Designing a nanobody against a Pseudomonas ketopantoate reductase C-terminal domain-containing protein

Target sequence: MTQDIAGSQRHPPSNFAKTPIDEMGLPPHLLNELQVQLDKIHTDATHEMLVHDLIYAKGLLRGLEVGKVLPTSQCLNLLELIENAYVNRDAQLRHGTV

Starting nanobody, the binder, numbered sequentially: QVQLVESGGGLVQAGGSLRLSCAASGFTGSIDSMHWYRQAPGKEREWVAAIFAETGSTHYADSVKGRFTISRDNAKNTVYLQMNSLKPEDTAVYYCNVGILRSSGTLDEYWGQGTQVTVSA

Backbone model:
């Protein structure tokens, strides 16, 4: 469950813009690495490459969470950005493909 | 063997609503994501919506945003697509797609047989 009973909305409204990754307060070296991962996903040429990069990015975020480098809430926000990039690129790659 | 069972399709008047279901069974590993796709006659199959298991996040194609809602029942491994304010251009065969993360670290995809949705003017 991602909602806080203390009364805050945990999910933005529909058609919201994603929080830009450079506004999430990440240490510069993590920001740089995560931007590299997003760029890979945005530009993957095949579905196979895209799936590989999705799994890699999920593993990286899980490591940051388990290692307590980033709080769980921030790792989930980053994972949602990765998932959004993935579905959009996957839709582009599958368009026109049988 | 993995089985996906879609249901809920049918004929409806423009402006109406339908709710599609897709139940997944017979798998090992973790469901990573569940998707709906659709294909109208003579057109390419297009992605409609996705829900991701880990984050609970939902994503939609621009053509259906605000009208369709994807949701899931984790206990039953079932995904739903609530379709409101239906238009004739929503007429298509709707396919469920499930991504299963294997212990090997691969992501296997499975497709349902499809359920027909027909929206009359």
């Amino acid at each position: 469950m991602t909602q806080d009973i203390a009364g805050s909305q945990r999910h933005p409204p529909s058609n919201f813009a994603k929080t830009p990754i450079d506004e999430m307060g990440l240490p510069p070296h993590l920001l740089n690495e995560l931007q590299v991962q997003l760029d890979k996903i945005h530009t993957d040429a095949t579905h196979e490459m895209l799936v590989h990069d999705l799994i890699y990015a999920k593993g990286l975020l899980r490591g940051l969470e388990v290692g307590k480098v980033l709080p769980t809430s921030q790792c989930l926000n980053l994972l949602e950005l990765i998932e959004n990039a993935y579905v959009n690129r996957d839709a582009q790659l599958r368009h026109g493909t049988v | 063997q993995v089985q996906l069972v879609e249901s809920g399709g049918g004929l409806v008047q423009a402006g109406g609503s339908l709710r599609l279901s897709c139940a997944a069974s017979g798998f090992t590993g973790s469901i990573d994501s569940m998707h709906w796709y659709r294909q109208a006659p003579g057109k390419e199959r297009e992605w409609v919506a996705a829900i991701f298991a880990e984050t609970g996040s939902t994503h939609y194609a621009d053509s259906v945003k605000g009208r369709f809602t994807i949701s899931r029942d984790n206990a039953k491994n079932t995904v739903y697509l609530q379709m409101n304010s239906l238009k004739p251009e929503d007429t298509a065969v709707y396919y469920c797609n499930v991504g299963i993360l294997r212990s090997s670290g691969t992501l296997d995809e499975y497709w349902g047989q499809g359920t027909q949705v027909t929206v009359s003017a």

All structures, and all verdicts on whether binding rises, falls or holds, are computed rather than measured.

1. What happens if the binder changes A to Y at position 50, F to M at 52, S to L at 57 and G to D at 105? F52 packs against target E83, Y86 and V87; S57 touches target E80 and hydrogen-bonds to E83; A50 and G105 make only glancing contact. Prediction: binding weakens greatly, and no reliable complex emerges. Losing both an aromatic ring and a hydroxyl may explain it.

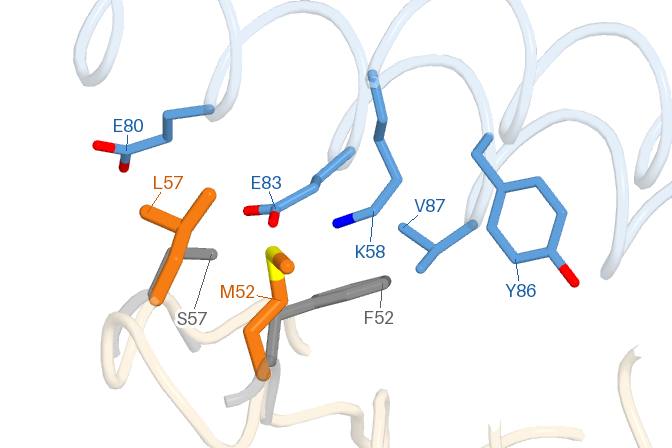
F to M at 52 and S to L at 57, overlaid on the earlier pose near target E80, E83, Y86 and V87, with old side chains gray, new ones orange and target residues blue. The close-ups each come from a single predicted structure, whose polar contacts are dashed; the text counts only contacts that most of the models share.

2. How about F to Y at position 52 with L to Y at 101, where the leucine grazes target I55? Prediction: affinity is expected to drop sharply, leaving the pose uncertain. The ring at 52 survives, so perhaps its added hydroxyl fits poorly, or the bulkier 101 interferes.

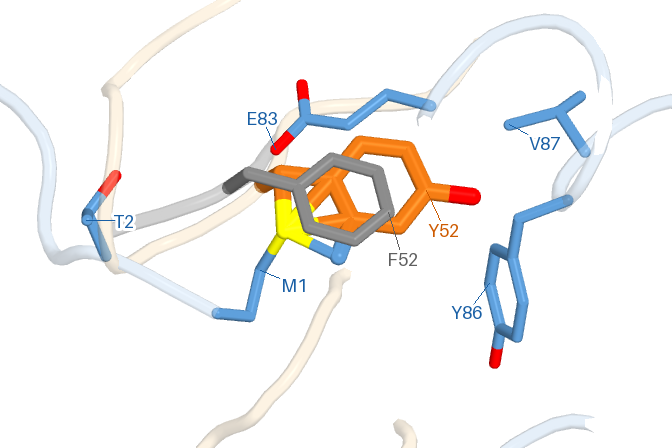
F to Y at 52, with target E83, Y86 and V87.

3. What follows from F to D at position 52, T to N at 55, N to I at 97 and G to P at 105? Binder T55 rests on target L79 and E83, hydrogen-bonding to the latter; N97 and G105 skim target R94 and I55, respectively. Prediction: severely damaging, with no dependable pose. Aspartate would replace a hydrophobic ring with negative charge beside target E83, a plausible liability.

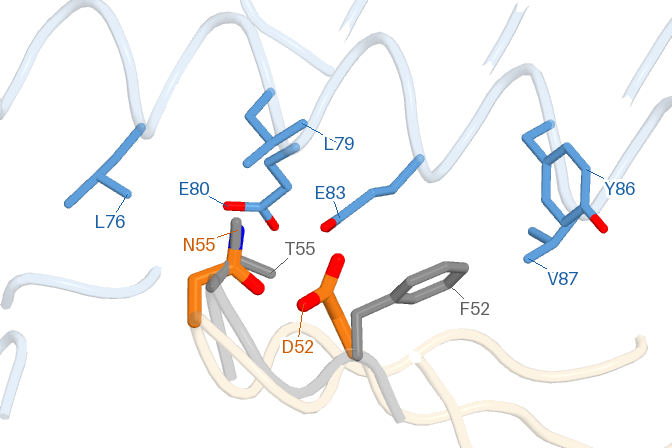
F to D at 52 and T to N at 55, overlaid on the earlier pose near target L79, E83, Y86 and V87.

4. What of D to H at position 32, T to F at 55, L to M at 101 and L to R at 107? Binder D32 forms a salt bridge with target K58, and L107 packs against target V51. Prediction: binding is much weaker and the placement unresolved. These swaps remove an acid, a hydroxyl and a hydrophobic contact together, so no single cause stands out.

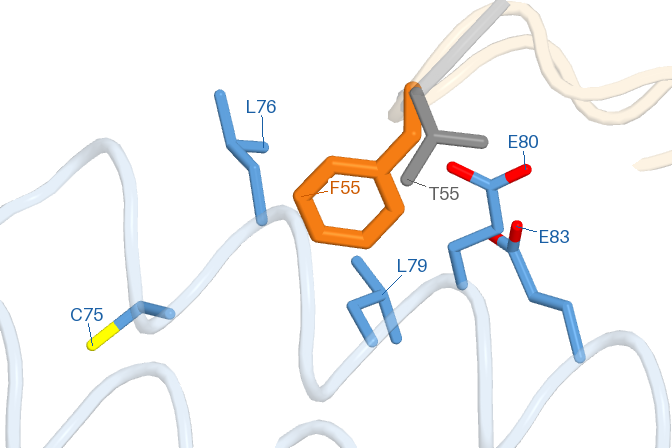
T to F at 55, overlaid on the earlier pose near target L76, L79, E80 and E83.

5. Suppose we swap T to Y at position 55 and E to T at 109? Binder E109 salt-bridges target R94 but also lies near the like-charged D90. Prediction: the pair is expected to reduce affinity greatly, and the model settles on no pose. Losing the bridge may outweigh any relief from repulsion, and tyrosine may crowd target L79 and E83.

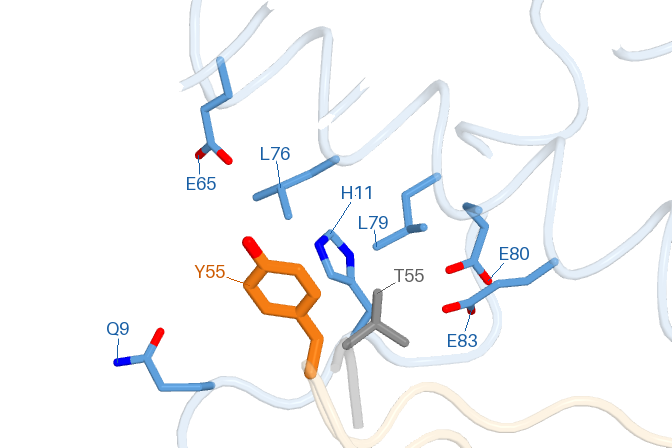
T to Y at 55, with target L76, L79, E80 and E83.

6. What about T to Q at position 58 and R to T at 102, where neither residue steadily touches the target? Prediction: binding strengthens, and this design becomes the incumbent, the base for further swaps. Neither new residue makes steady contact, but binder L101 now packs against target I55. An indirect adjustment of the CDR3 loop is possible.

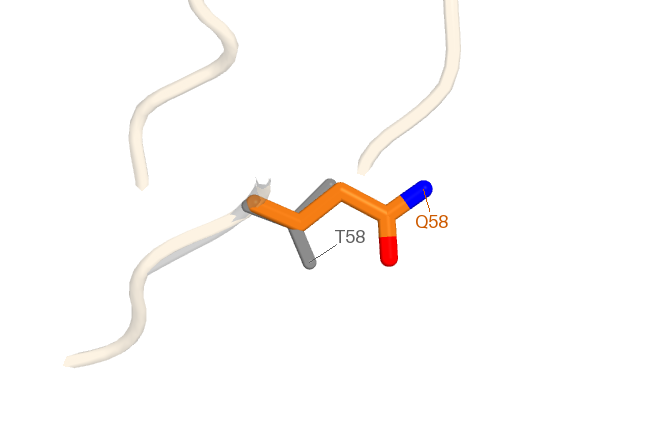
T to Q at 58, with no target residue close enough to show.

7. How does the incumbent respond to H to L at position 35 and F to K at 52? Binder H35 brushes target V87, which F52 also contacts. Prediction: a large loss of affinity, without a trustworthy complex. Lysine could in principle pair with target E83, but probably cannot replace the ring's packing; the swap at 35 may also contribute.

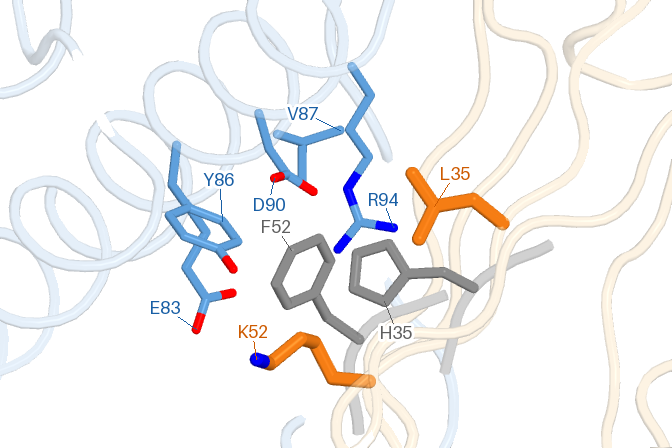
F to K at 52 and H to L at 35, with target E83, Y86 and V87.

8. What comes of G to S at position 56 and G to L at 105? Binder G56 has no lasting contact, and G105 just reaches target I55. Prediction: advantageous, making this the incumbent. The new residues touch the target no more than the old, and binder Y37 stops packing on target R94, so contacts do not explain the gain. Replacing glycines may stiffen the loops.

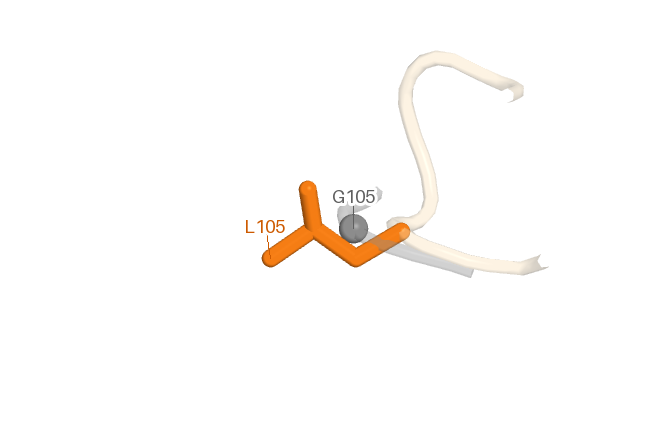
G to L at 105, with no target residue close enough to show.

9. Where do D to N at position 32, A to W at 50, T to S at 55 and N to Y at 97 lead? D32 pairs with target K58, T55 bonds to target E83, and A50 and N97 graze target V87 and R94. Prediction: binding weakens drastically, with no credible pose. Neutralizing the acid or wedging in large rings seems likelier to matter than serine, which keeps a hydroxyl.

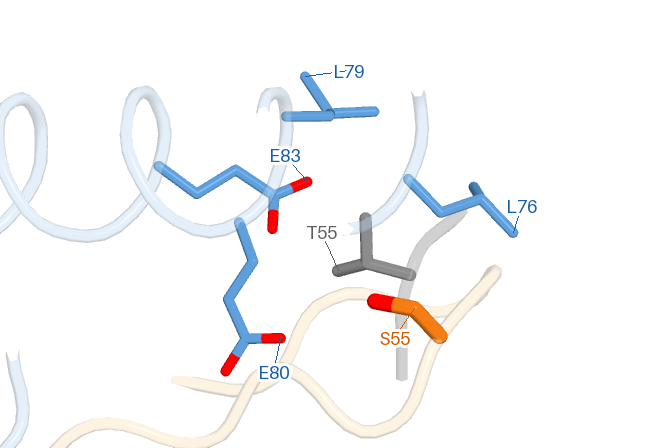
T to S at 55, overlaid on the earlier pose near target L79 and E83.

10. What if we combine A to S at position 50, E to R at 54, T to S at 55 and S to P at 103? Binder E54 salt-bridges target K58 and, like T55, packs on target L79; A50 grazes target V87, and S103 has no steady contact. Prediction: the swaps are expected to enhance affinity, and all pass into the new incumbent. The pose shifts. Binder R54 bridges to target E65 and lies against L76 and L79, despite the nearby positive R62. Binder S55 keeps the L79 contact and the bond to target E83, S50 and P103 add no contacts, and binder E44 and R45 lose their packing on target G96 and V98. Arginine's reach may help, though its contribution is not isolated.

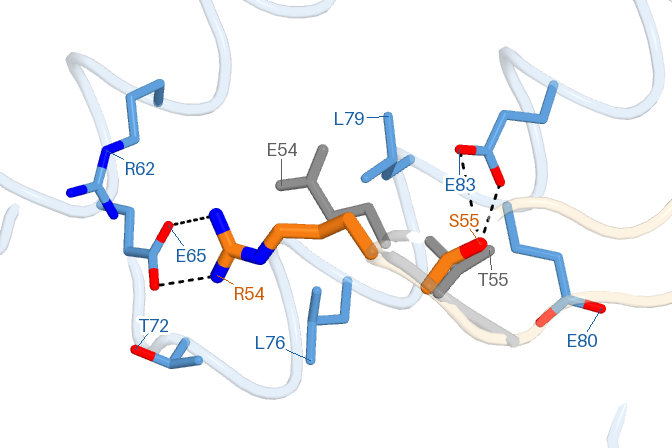
E to R at 54 and T to S at 55, with target R62, E65, L76, L79 and E83.

11. How do S to N at position 57 and H to Y at 59 fare? S57 touches target E80 and bonds to E83; H59 packs on target E83, N84 and V87 and hydrogen-bonds to N84. Prediction: binding weakens, so the incumbent stays. Both new residues bond to target E83, and Y59 also reaches target N15, but the E80 contact and N84 bond disappear. As the pose shifts, binder L107 and E109 gain packing on target I55 and H47, while binder R54 leaves target L76 and S55 leaves L79. Those losses apparently outweigh the gains.

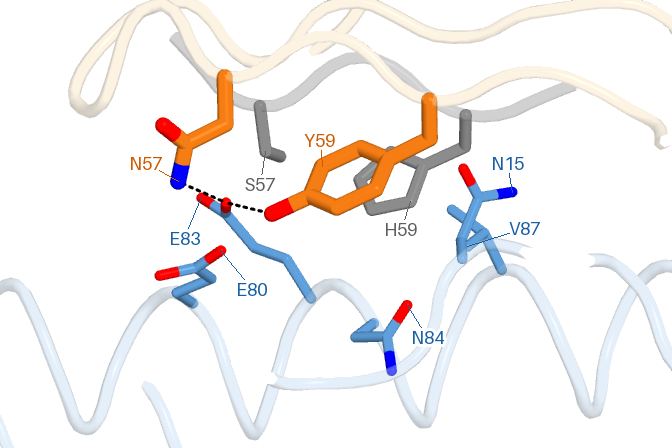
H to Y at 59 and S to N at 57, with target N15, E80, E83, N84 and V87.

12. What results from S to H at position 50 and F to P at 52? S50 borders target V87, beside the patch F52 covers. Prediction: highly damaging, with no reliable binding arrangement. Proline lacks the ring's broad surface and could distort CDR2, while histidine may crowd the site.

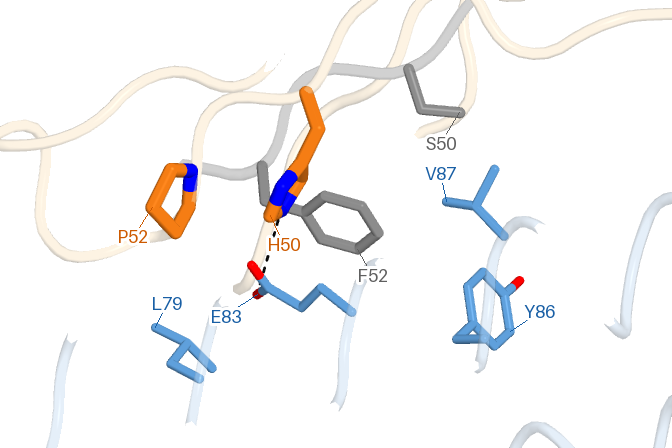
F to P at 52 and S to H at 50, with target L79, E83, Y86 and V87.

13. What about F to L at position 52 and L to V at 105? F52 still sits against target E83, Y86 and V87, while L105 brushes target I55. Prediction: affinity falls steeply and the pose becomes uncertain. Both swaps preserve hydrophobic character, suggesting that shape matters too, most plausibly at the closely packed 52.

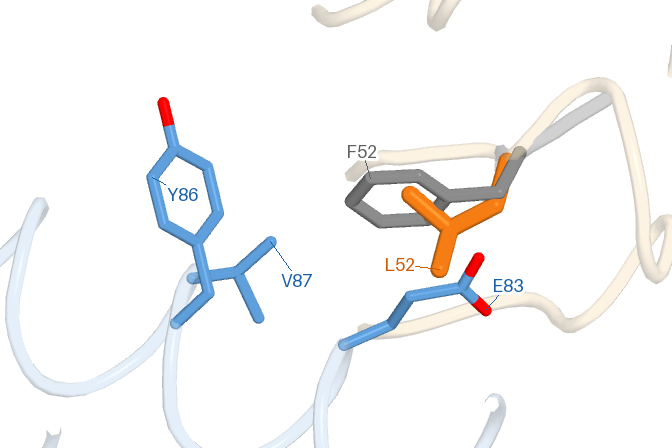
F to L at 52, overlaid on the earlier pose near target E83, Y86 and V87.

14. Suppose we take R to L at position 54, S to T at 55, S to Y at 57 and E to L at 109? R54 pairs with target E65, both serines bond to target E83, and E109 engages target H47 and R94. Prediction: binding is far weaker, and no convincing complex forms. Removing two salt bridges is a likely cause; threonine at 55 was compatible with earlier incumbents.

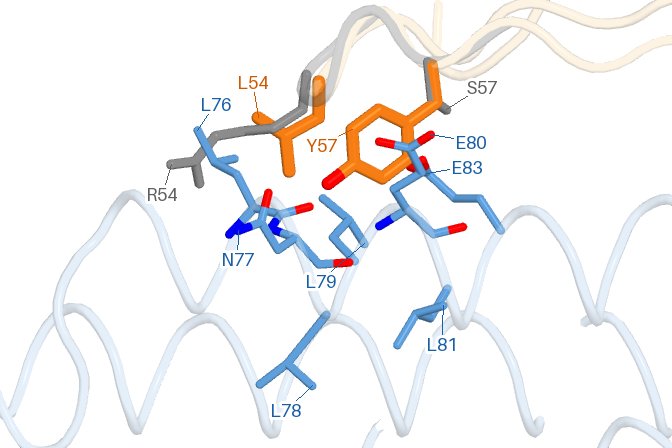
R to L at 54 and S to Y at 57, overlaid on the earlier pose near target L76, L79, E80 and E83.

15. What happens with S to N at position 57 and E to N at 109? S57 bonds to target E83; E109 hydrogen-bonds to target H47 and salt-bridges R94. Prediction: affinity is greatly reduced, with the placement undetermined. Design 11 retains a pose with N57, so suspicion falls on the lost charge at 109, although those designs also differ at 59.

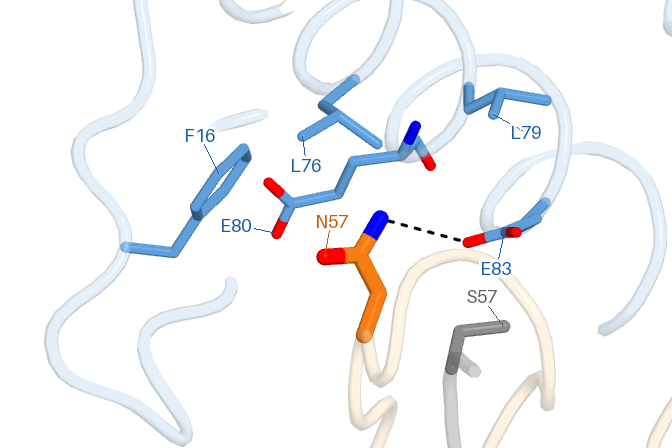
S to N at 57, with target L79, E80 and E83.

16. And H to V at position 59 with T to D at 106? H59 bonds to target N84 and packs along its helix, while T106 grazes target I55. Prediction: the pair weakens binding and is not kept. Binder V59 still touches target N84 and V87 but loses the hydrogen bond and the E83 contact; D106 makes no steady contact. As in design 11, the missing N84 bond may matter.

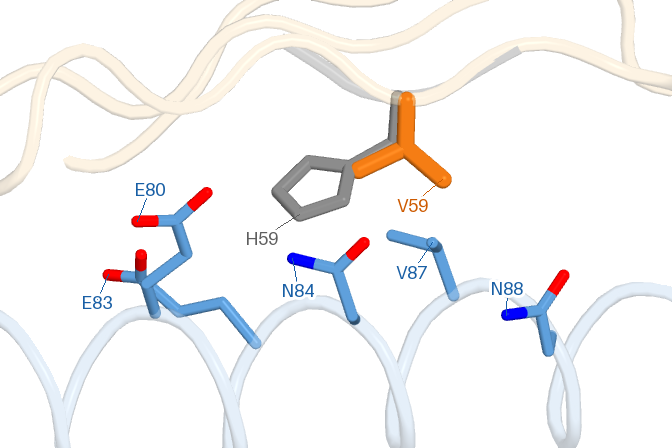
H to V at 59, with target E83, N84 and V87.

The best overall is design 10, which also carries the swaps from designs 6 and 8. It is predicted to bind far more strongly than the start, with a confidently modelled interface.

Final sequence: QVQLVESGGGLVQAGGSLRLSCAASGFTGSIDSMHWYRQAPGKEREWVASIFARSSSQHYADSVKGRFTISRDNAKNTVYLQMNSLKPEDTAVYYCNVGILTPSLTLDEYWGQGTQVTVSA

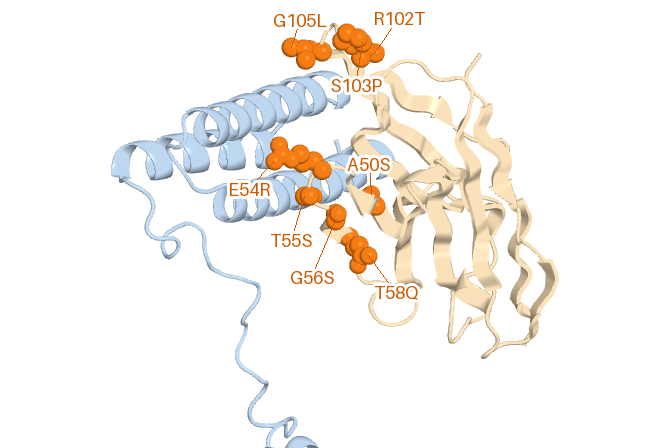
The final complex, with the target pale blue, the binder pale orange and side chains that differ from the start as orange spheres.

What does this target want? The predictions favor phenylalanine at binder position 52 against target E83, Y86 and V87, with binder W47 covering target V87 and A91, and binder L107 on target V51. They favor small hydroxyl side chains at 55 and 57 for target E83, and histidine at 59 for target N84. Charges pair up around this core: binder D32 with target K58, binder R54 with target E65, and binder E109 with target R94, which binder Y37 also holds by packing and a hydrogen bond.

The predictions disfavor replacing F52 or H59, removing the acids at 32 and 109, and placing bulky residues at 50, 55 or 57. Because every design combines swaps, these single-position preferences remain inferences.